Student: What surface does this nanobody cover on its target, subunit 14 of yeast transcription initiation factor TFIID?

Tutor: It lies along an exposed strand and reaches across to the neighbouring helices, covering both hydrophobic and acidic side chains. Every structure and binding effect here is a prediction, with no binder made or tested.

Student: The target sequence is: SVKGSVDLEKLAFGLTKLNEDDLVGVVQMVTDNKTPEMNVTNNVEEGEFIIDLYSLPEGLLKSLWDYVKKNT

The starting nanobody is: QVQLQESGGGLVQAGGSLRLSCAASERLDSGYRVGWFRQAPGREREFLAQISPSGGSTYYAESVKDRTTISRDNAKNTVYLEMNNLNADDTGIYFCAARELYFDGYFILRYYWGQGTQVTVSS

Co-folded model of the target and the binder:
């Protein structure tokens, strides 16, 4: 599906291609920009990071997409 | 849930080599990307290397890529980390982790961590 200008399936696929160092950057970006409306489980210490991409603000989705394009 | 057990740690002389093993309770080639990490006292956990489920793709942290090899033995359901030319900065607890990724309309990243094995490099 698409939200704003971002294709969420392409975003998710791109996230899977990031190397380990760049995945840390994604976790940080989501964490630093978390709002009450976002549906995110961020329990990296217990080994779990789950993002409902559709719940993210359009601005954050765009930033994540730009990040994925830059680093893949 | 996959359970992982590291082995092969211990005391190693500077300039020497280590070979760590990561044995798993489930088949690792069924979809798990396996990585090795380490944590020195007082520092954050550091990524070292990872290998794809098939074994056809490997990725190494820049700081260690010249002296590190990750490999797998599917018959033994085991992933290995080999590191050469060790120095004191390599001292720490070494962890393996199996990474599971779900794409089901949601992005789900899940790691299953081993208990870790201590590596101590002496001068």
């Amino acid at each position: 599906s698409v939200k704003g200008s971002v294709d969420l399936e392409k975003l998710a696929f791109g996230l899977t291609k990031l190397n380990e160092d760049d995945l840390v950057g994604v976790v940080q970006m989501v964490t630093d920009n978390k709002t009450p409306e976002m549906n995110v489980t961020n329990n990296v210490e217990e080994g779990e990071f789950i993002i409902d991409l559709y719940s993210l603000p359009e601005g954050l989705l765009k930033s994540l997409w730009d990040y994925v394009k830059k680093n893949t | 849930q996959v359970q992982l057990q590291e082995s092969g740690g211990g005391l190693v002389q500077a300039g020497g080599s280590l070979r760590l093993s990561c044995a798993a309770s489930e088949r690792l080639d069924s979809g798990y990307r396996v990585g090795w990490f380490r944590q020195a006292p007082g520092r954050e956990r550091e990524f070292l290397a990872q290998i794809s489920p098939s074994g056809g793709s490997t990725y190494y942290a820049e700081s260690v890529k010249d002296r590190t090899t990750i490999s797998r033995d599917n018959a033994k359901n085991t992933v290995y980390l080999e590191m050469n030319n060790l120095n004191a900065d390599d001292t720490g607890i070494y962890f393996c982790a199996a990474r599971e990724l779900y794409f089901d309309g949601y992005f789900i990243l899940r790691y299953y961590w081993g208990q870790g094995t201590q590596v101590t490099v002496s001068s």

Tutor: Numbering runs sequentially along each chain, with no antibody scheme. The binder's CDR3 pairs backbone to backbone with target G47, F49 and I51, while CDR2 and the framework lie against target N19 and E20. Each design is compared with the parent sequence, the best up to that point.

Student: Binder F103, in CDR3, rests on the target's helical A12. What's the predicted effect of F103Y on binding?

Tutor: Positive. Tyrosine keeps A12 and also packs against target L53. It retains the aromatic ring and adds a hydroxyl, which may suit a partly exposed site. F103Y joins the parent sequence.

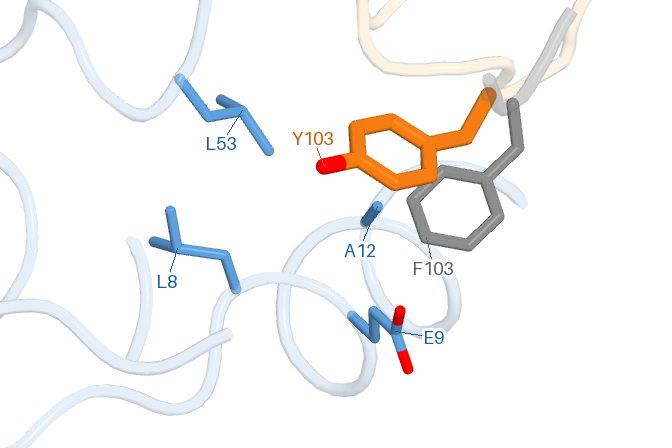
F103Y near target L8, E9, A12 and L53, with the old side chain gray, the new one orange and target residues blue. These views use one predicted model apiece and draw its polar contacts as dashes; a bond that most other predictions lack is treated as absent in the text.

Student: Binder L109, in CDR3, packs against target F49 and pairs with its backbone. Is binding impaired by L109Y?

Tutor: Yes, severely, in the prediction. No reliable bound arrangement emerges. Tyrosine may be too bulky to fit beside F49 while the backbones stay paired.

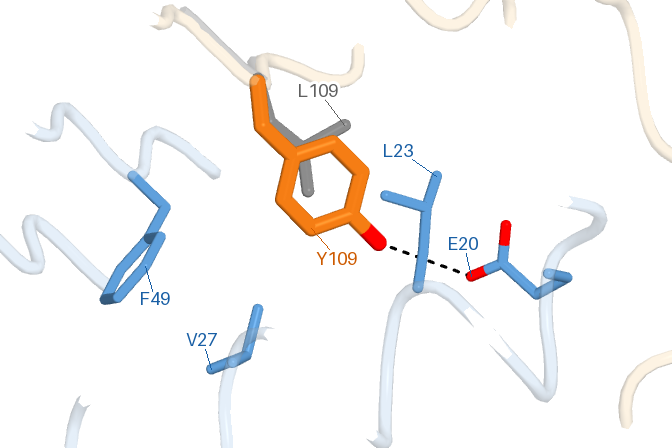
L109Y with target E20, L23, V27 and F49.

Student: Binder Y111, in CDR3, lies against target E20, hydrogen-bonds to it, and makes a backbone bond with target G47. Would Y111R make the binder better?

Tutor: Probably not; it looks worse. Arginine keeps the G47 bond and forms a salt bridge with E20, and binder R99 and L101 gain contact with target L23. But the packing on E20 goes, and a charge pair apparently cannot replace the ring.

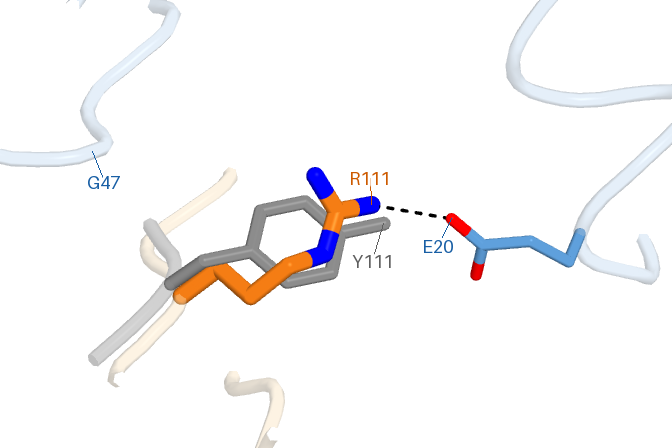
Y111R with target E20 and G47.

Student: Binder Y103 covers target A12 and L53. Should Y103V be considered a downgrade from the parent sequence?

Tutor: Yes, a predicted downgrade. Valine makes no lasting contact with the target, though binder R99 picks up target L23. It is probably too short to span the gap that the ring crosses.

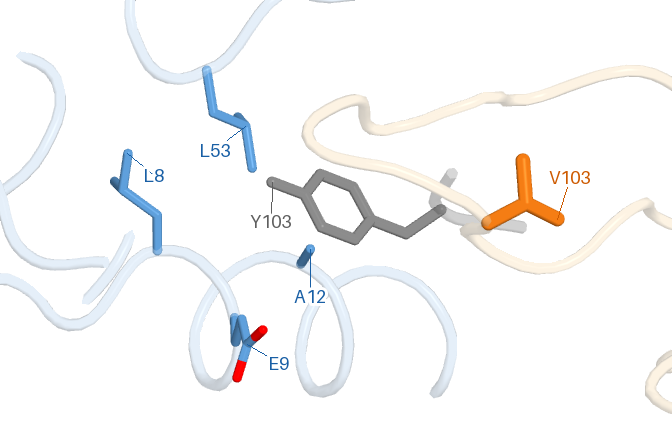
Y103V with target L8, E9, A12 and L53.

Student: Binder G105, in CDR3, only grazes target D52. Is G105T likely to make the binder stickier?

Tutor: No, likely far less sticky. The complex can't be modelled with confidence. Glycine allows backbone angles that other residues resist, especially a branched one like threonine, and the loop may need that freedom here.

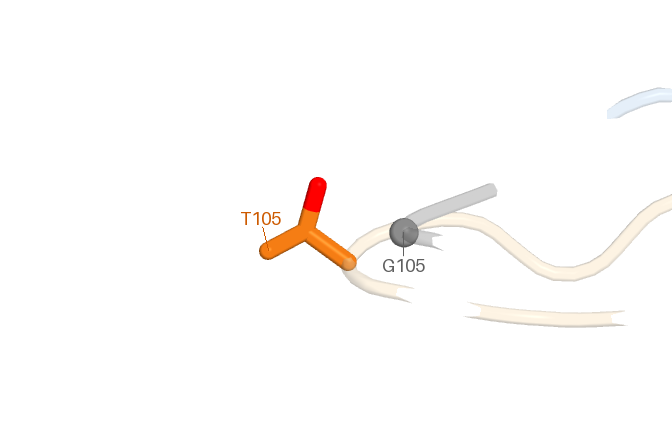
G105T, with no target residue near enough to draw.

Student: Back to binder Y111, with its contacts to target E20 and G47. Would Y111Q disrupt binding?

Tutor: Yes, binding is predicted to be badly disrupted, with no dependable placement on the target. Glutamine can donate a hydrogen bond, but it lacks the broad, rigid face that tyrosine presents to E20.

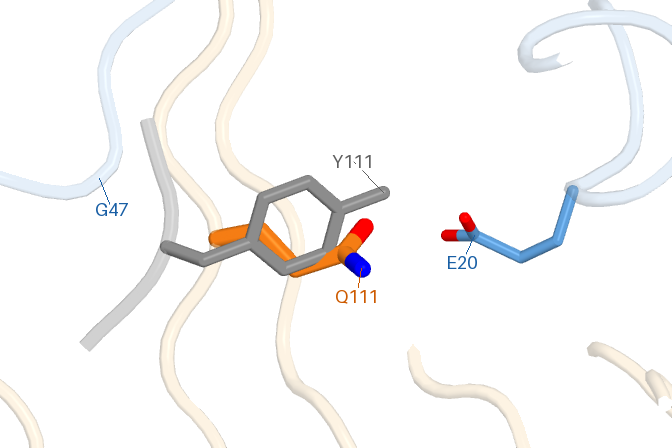
Y111Q with target E20 and G47.

Student: Binder R33, in CDR1, has no persistent contact with the target. What's the expected effect of R33T?

Tutor: Positive, and strongly so. Threonine doesn't engage the target either, but other contacts shift. Binder Q50 trades its hydrogen bond to the side chain of target E20 for one to its backbone and packs against target N19, while binder R99 gains target L23. Removing a long, charged side chain may let these residues settle, though the contacts don't establish the cause. R33T is carried forward.

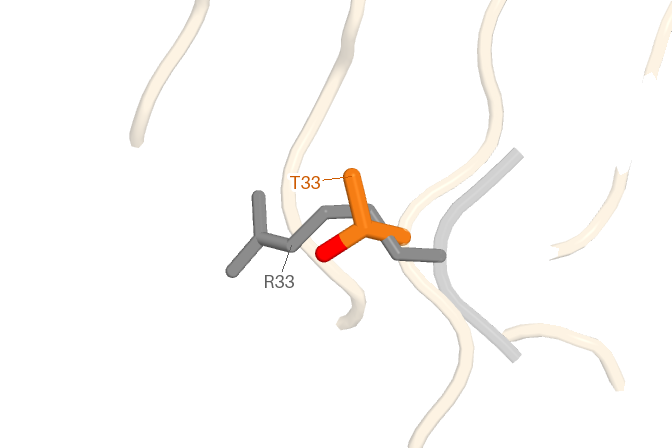
R33T, with no target residue close enough to show.

Student: Binder Y106, in CDR3, lies over target I50, I51 and D52. Is binding impaired by Y106K?

Tutor: No, it's predicted to be preserved. Lysine touches I50 and D52 but loses I51, and no salt bridge appears. Its long hydrocarbon stem may stand in for the ring. The parent sequence keeps tyrosine.

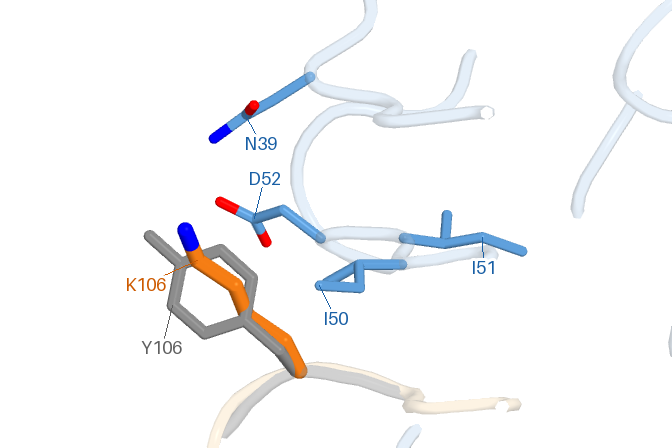
Y106K with target N39, I50, I51 and D52.

Student: Would Y111N, again replacing the tyrosine that meets target E20 and G47, make the binder better?

Tutor: Probably not; it looks much worse, and no convincing complex forms. Asparagine is shorter still than glutamine. Together with the arginine result, this suggests that a polar group for E20 is not enough without the ring.

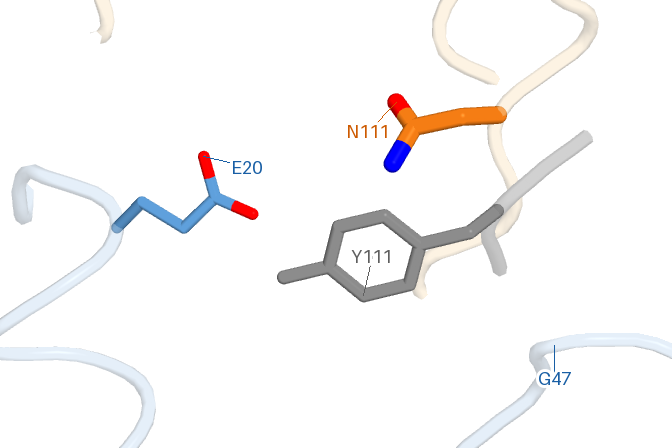
Y111N with target E20 and G47.

Student: Binder R110, in CDR3, rests against target E48 and forms a salt bridge with it. Would R110Y count as a downgrade?

Tutor: Yes, a large predicted downgrade. The binder's position becomes uncertain. Tyrosine cannot balance the negative charge of E48, so the salt bridge probably helps secure this end of the strand pairing.

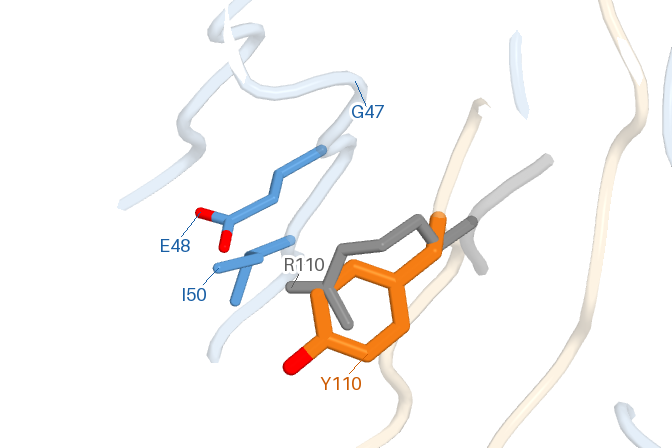
R110Y with target G47, E48 and I50.

Student: What about Y106P, at the binder position lying over target I50, I51 and D52? Is it likely to be stickier?

Tutor: No, likely much less sticky. Proline keeps only I50. Since lysine is tolerated, losing the aromatic ring is an unlikely explanation. More plausibly, proline lacks the reach and constrains the backbone just before binder F107 pairs with the target strand.

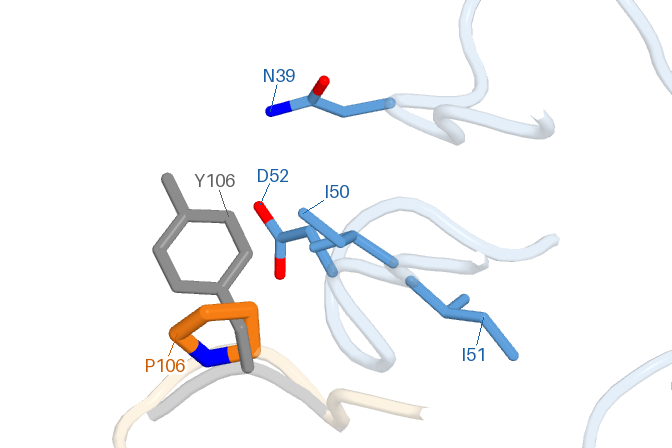
Y106P with target N39, I50, I51 and D52.

Student: That F107 sits among target L15, I51 and L53, and bonds to the I51 backbone. Would F107T disrupt binding?

Tutor: Yes, the prediction shows severe disruption, with no trustworthy binding geometry. Those target residues make a hydrophobic pocket between helix and strand, which small, polar threonine would presumably leave unfilled.

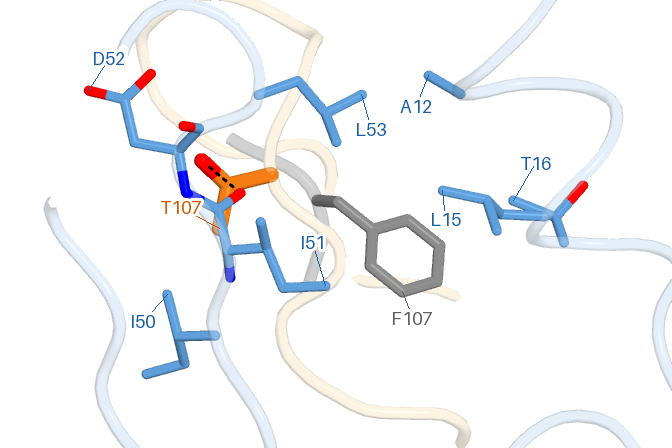
F107T with target A12, L15, T16, I51 and L53.

Student: Returning to binder G105 and its faint contact with target D52, what's the predicted effect of G105H?

Tutor: Negative, by a wide margin. Histidine reaches target L8 and Y54 and makes a backbone bond with target L53, and binder F107 gains target T16 and L23. However, binder R99 loses its salt bridge to target E20, binder L101 leaves L23, and binder Y103 leaves target A12. The new contacts seem to come at the cost of displacing the loop. As with threonine, glycine's shape appears hard to replace.

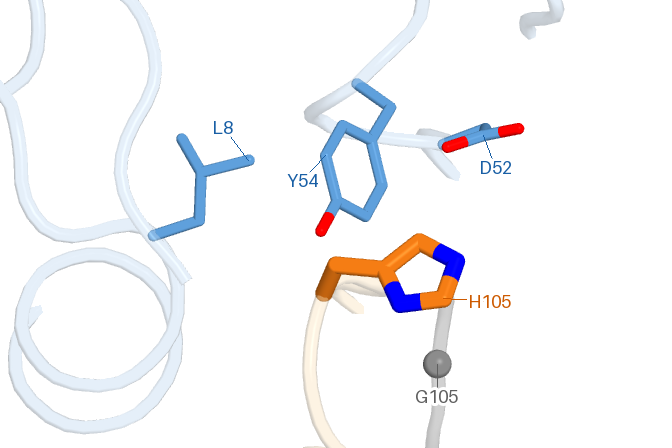
G105H with target L8, D52 and Y54.

Student: Binder Q50, in CDR2, packs against target N19 and hydrogen-bonds to the backbone of target E20. Is binding impaired by Q50K?

Tutor: Yes, heavily impaired in the model. Lysine touches E20 without forming a salt bridge, and both of glutamine's interactions vanish. Binder F37 and F47 also lose E20, and binder Y59 loses N19. This patch seems to depend on a close fit that lysine upsets, despite its complementary charge.

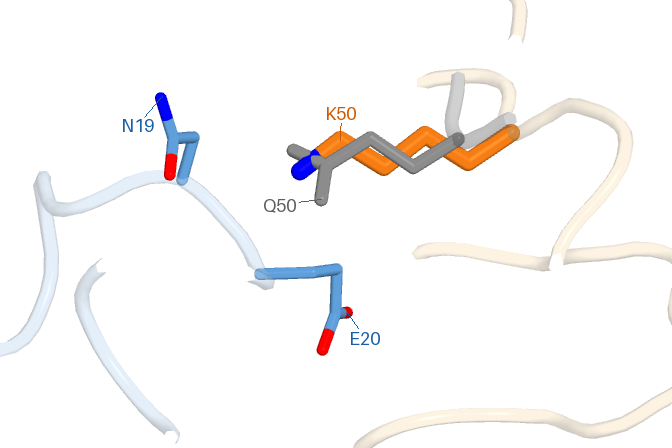
Q50K with target N19 and E20.

Student: Binder L101, in CDR3, touches target T16 and L23. Would L101A make the binder better?

Tutor: Probably, yes; predicted binding improves. Alanine keeps T16 and gives up L23, which binder L109 now contacts. Binder R99 also gains a hydrogen bond to the backbone of target L18. The smaller side chain may let its neighbours sit closer to the target. L101A enters the parent sequence.

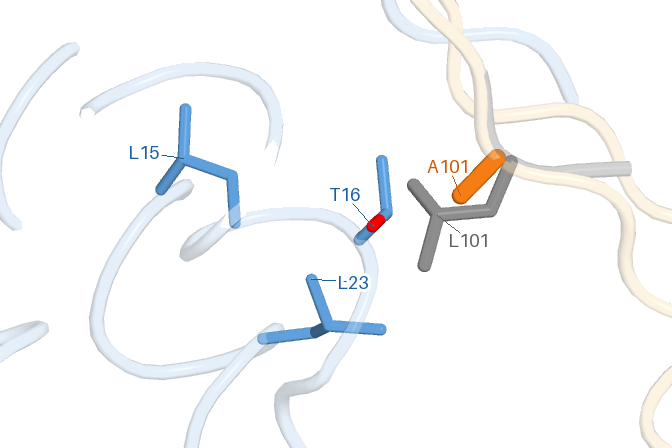
L101A with target L15, T16 and L23.

Student: Binder G55, in CDR2, makes no consistent target contact. Should G55D be considered a downgrade?

Tutor: No, essentially a lateral move in predicted binding. Aspartate also stays clear of the target, which probably explains the tolerance. Binder F107 loses its packing on target I51, at no evident cost. The parent sequence is unchanged.

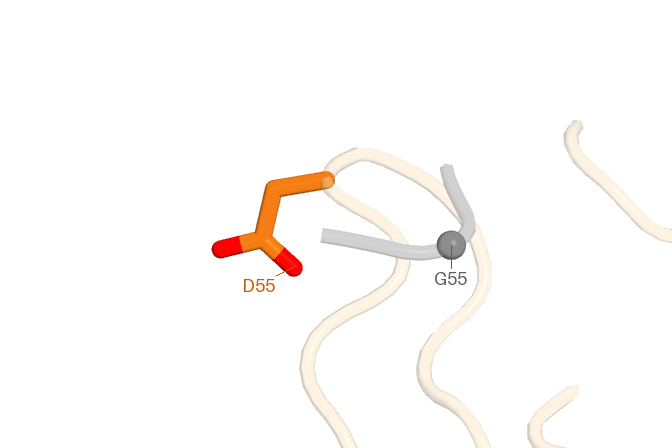
G55D, with the old binder laid onto the new pose and no target residue near enough to draw.

Student: With A101 in place, binder Y106 still covers target I50, I51 and D52. Is Y106K likely to make this parent sequence stickier?

Tutor: No, likely unchanged. This time lysine keeps I51 along with I50 and D52, again suggesting that a long, flexible side chain can do the ring's job here. Tyrosine stays.

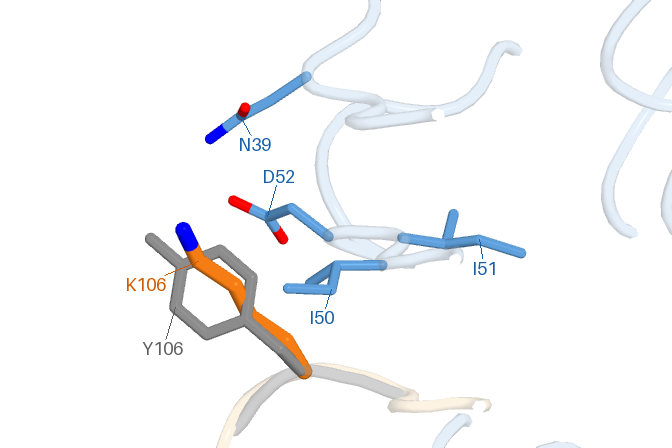
Y106K in the A101 background, with target N39, I50, I51 and D52.

Student: Binder F107 now packs against target L15, T16, I51 and L53, with its backbone bond to I51 intact. Would F107I disrupt binding?

Tutor: Yes, substantial disruption is predicted. Isoleucine keeps the backbone bond, L15 and L53, and adds target A12, but no longer packs against T16 or I51. Binder Y103 loses L53 too. Being hydrophobic seems insufficient without the size and flat shape of the ring.

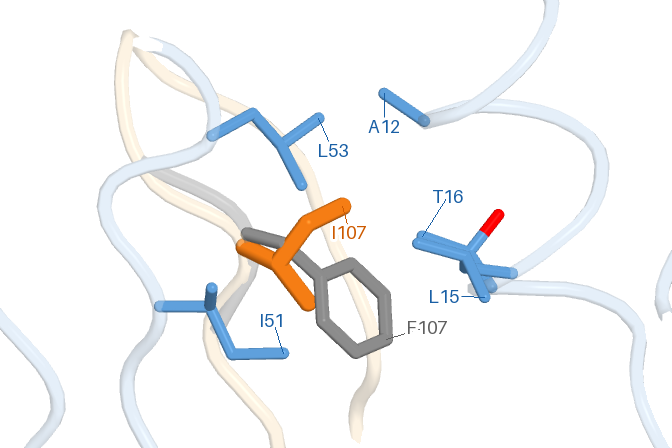
F107I with target A12, L15, T16, I51 and L53.

Student: And F107Y, in the same pocket of target L15, T16, I51 and L53? What's its predicted effect?

Tutor: Negative, though less so than threonine or isoleucine. Tyrosine retains L15, I51, L53 and the backbone bond, but loses T16. The ring probably preserves most of the fit, while the hydroxyl is awkward to accommodate in a hydrophobic pocket.

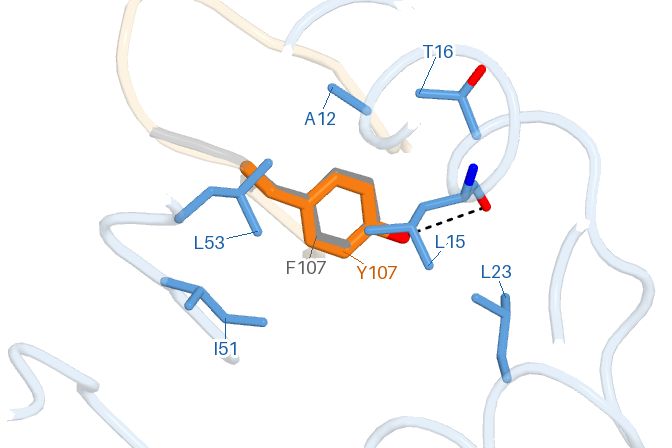
F107Y with target A12, L15, T16, L23, I51 and L53.

Student: Which design comes out best overall?

Tutor: The one carrying F103Y, R33T and L101A. It is predicted to bind far better than the starting nanobody, with a confidently modelled interface. Its sequence is: QVQLQESGGGLVQAGGSLRLSCAASERLDSGYTVGWFRQAPGREREFLAQISPSGGSTYYAESVKDRTTISRDNAKNTVYLEMNNLNADDTGIYFCAAREAYYDGYFILRYYWGQGTQVTVSS

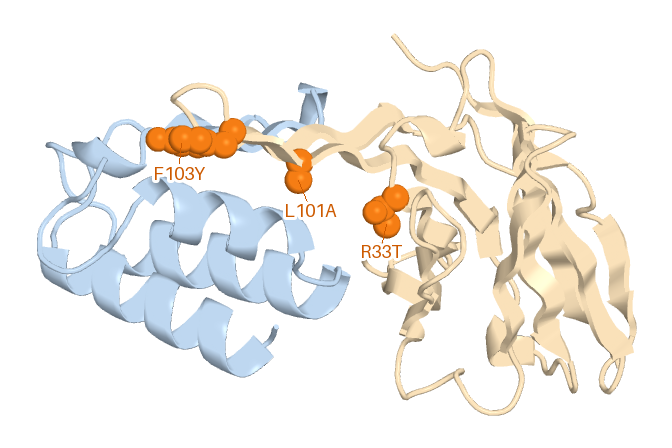
The final complex, with the target pale blue, the binder pale orange and the side chains that differ from the start as orange spheres.

Student: So what does this target want from a binder?

Tutor: The predictions favor a CDR3 that pairs with the target's exposed strand through binder F107, L109 and Y111. They favor phenylalanine at 107 for the pocket of target L15, I51 and L53, leucine at 109 against target F49 and L23, and arginine at 110 opposite target E48. Tyrosine is preferred at 103, over target A12 and L53, and glycine at 105. Position 106 accepts tyrosine or lysine.

Around target E20, they favor the ring and hydroxyl of binder Y111, the salt bridge from binder R99, and neutral Q50 bonding to the backbone, with framework F37 and F47 packed alongside. Smaller residues do better at binder 33 and 101, as threonine and alanine respectively.

The changes to avoid, on these predictions, are shrinking the rings at 103, 107 or 111, adding a hydroxyl at 107, putting tyrosine at 109 or 110, and constraining the loop at 105 or 106. Although E20 is acidic, a positive charge at binder 50 or 111 is expected to bind less well than the neutral side chain that fits.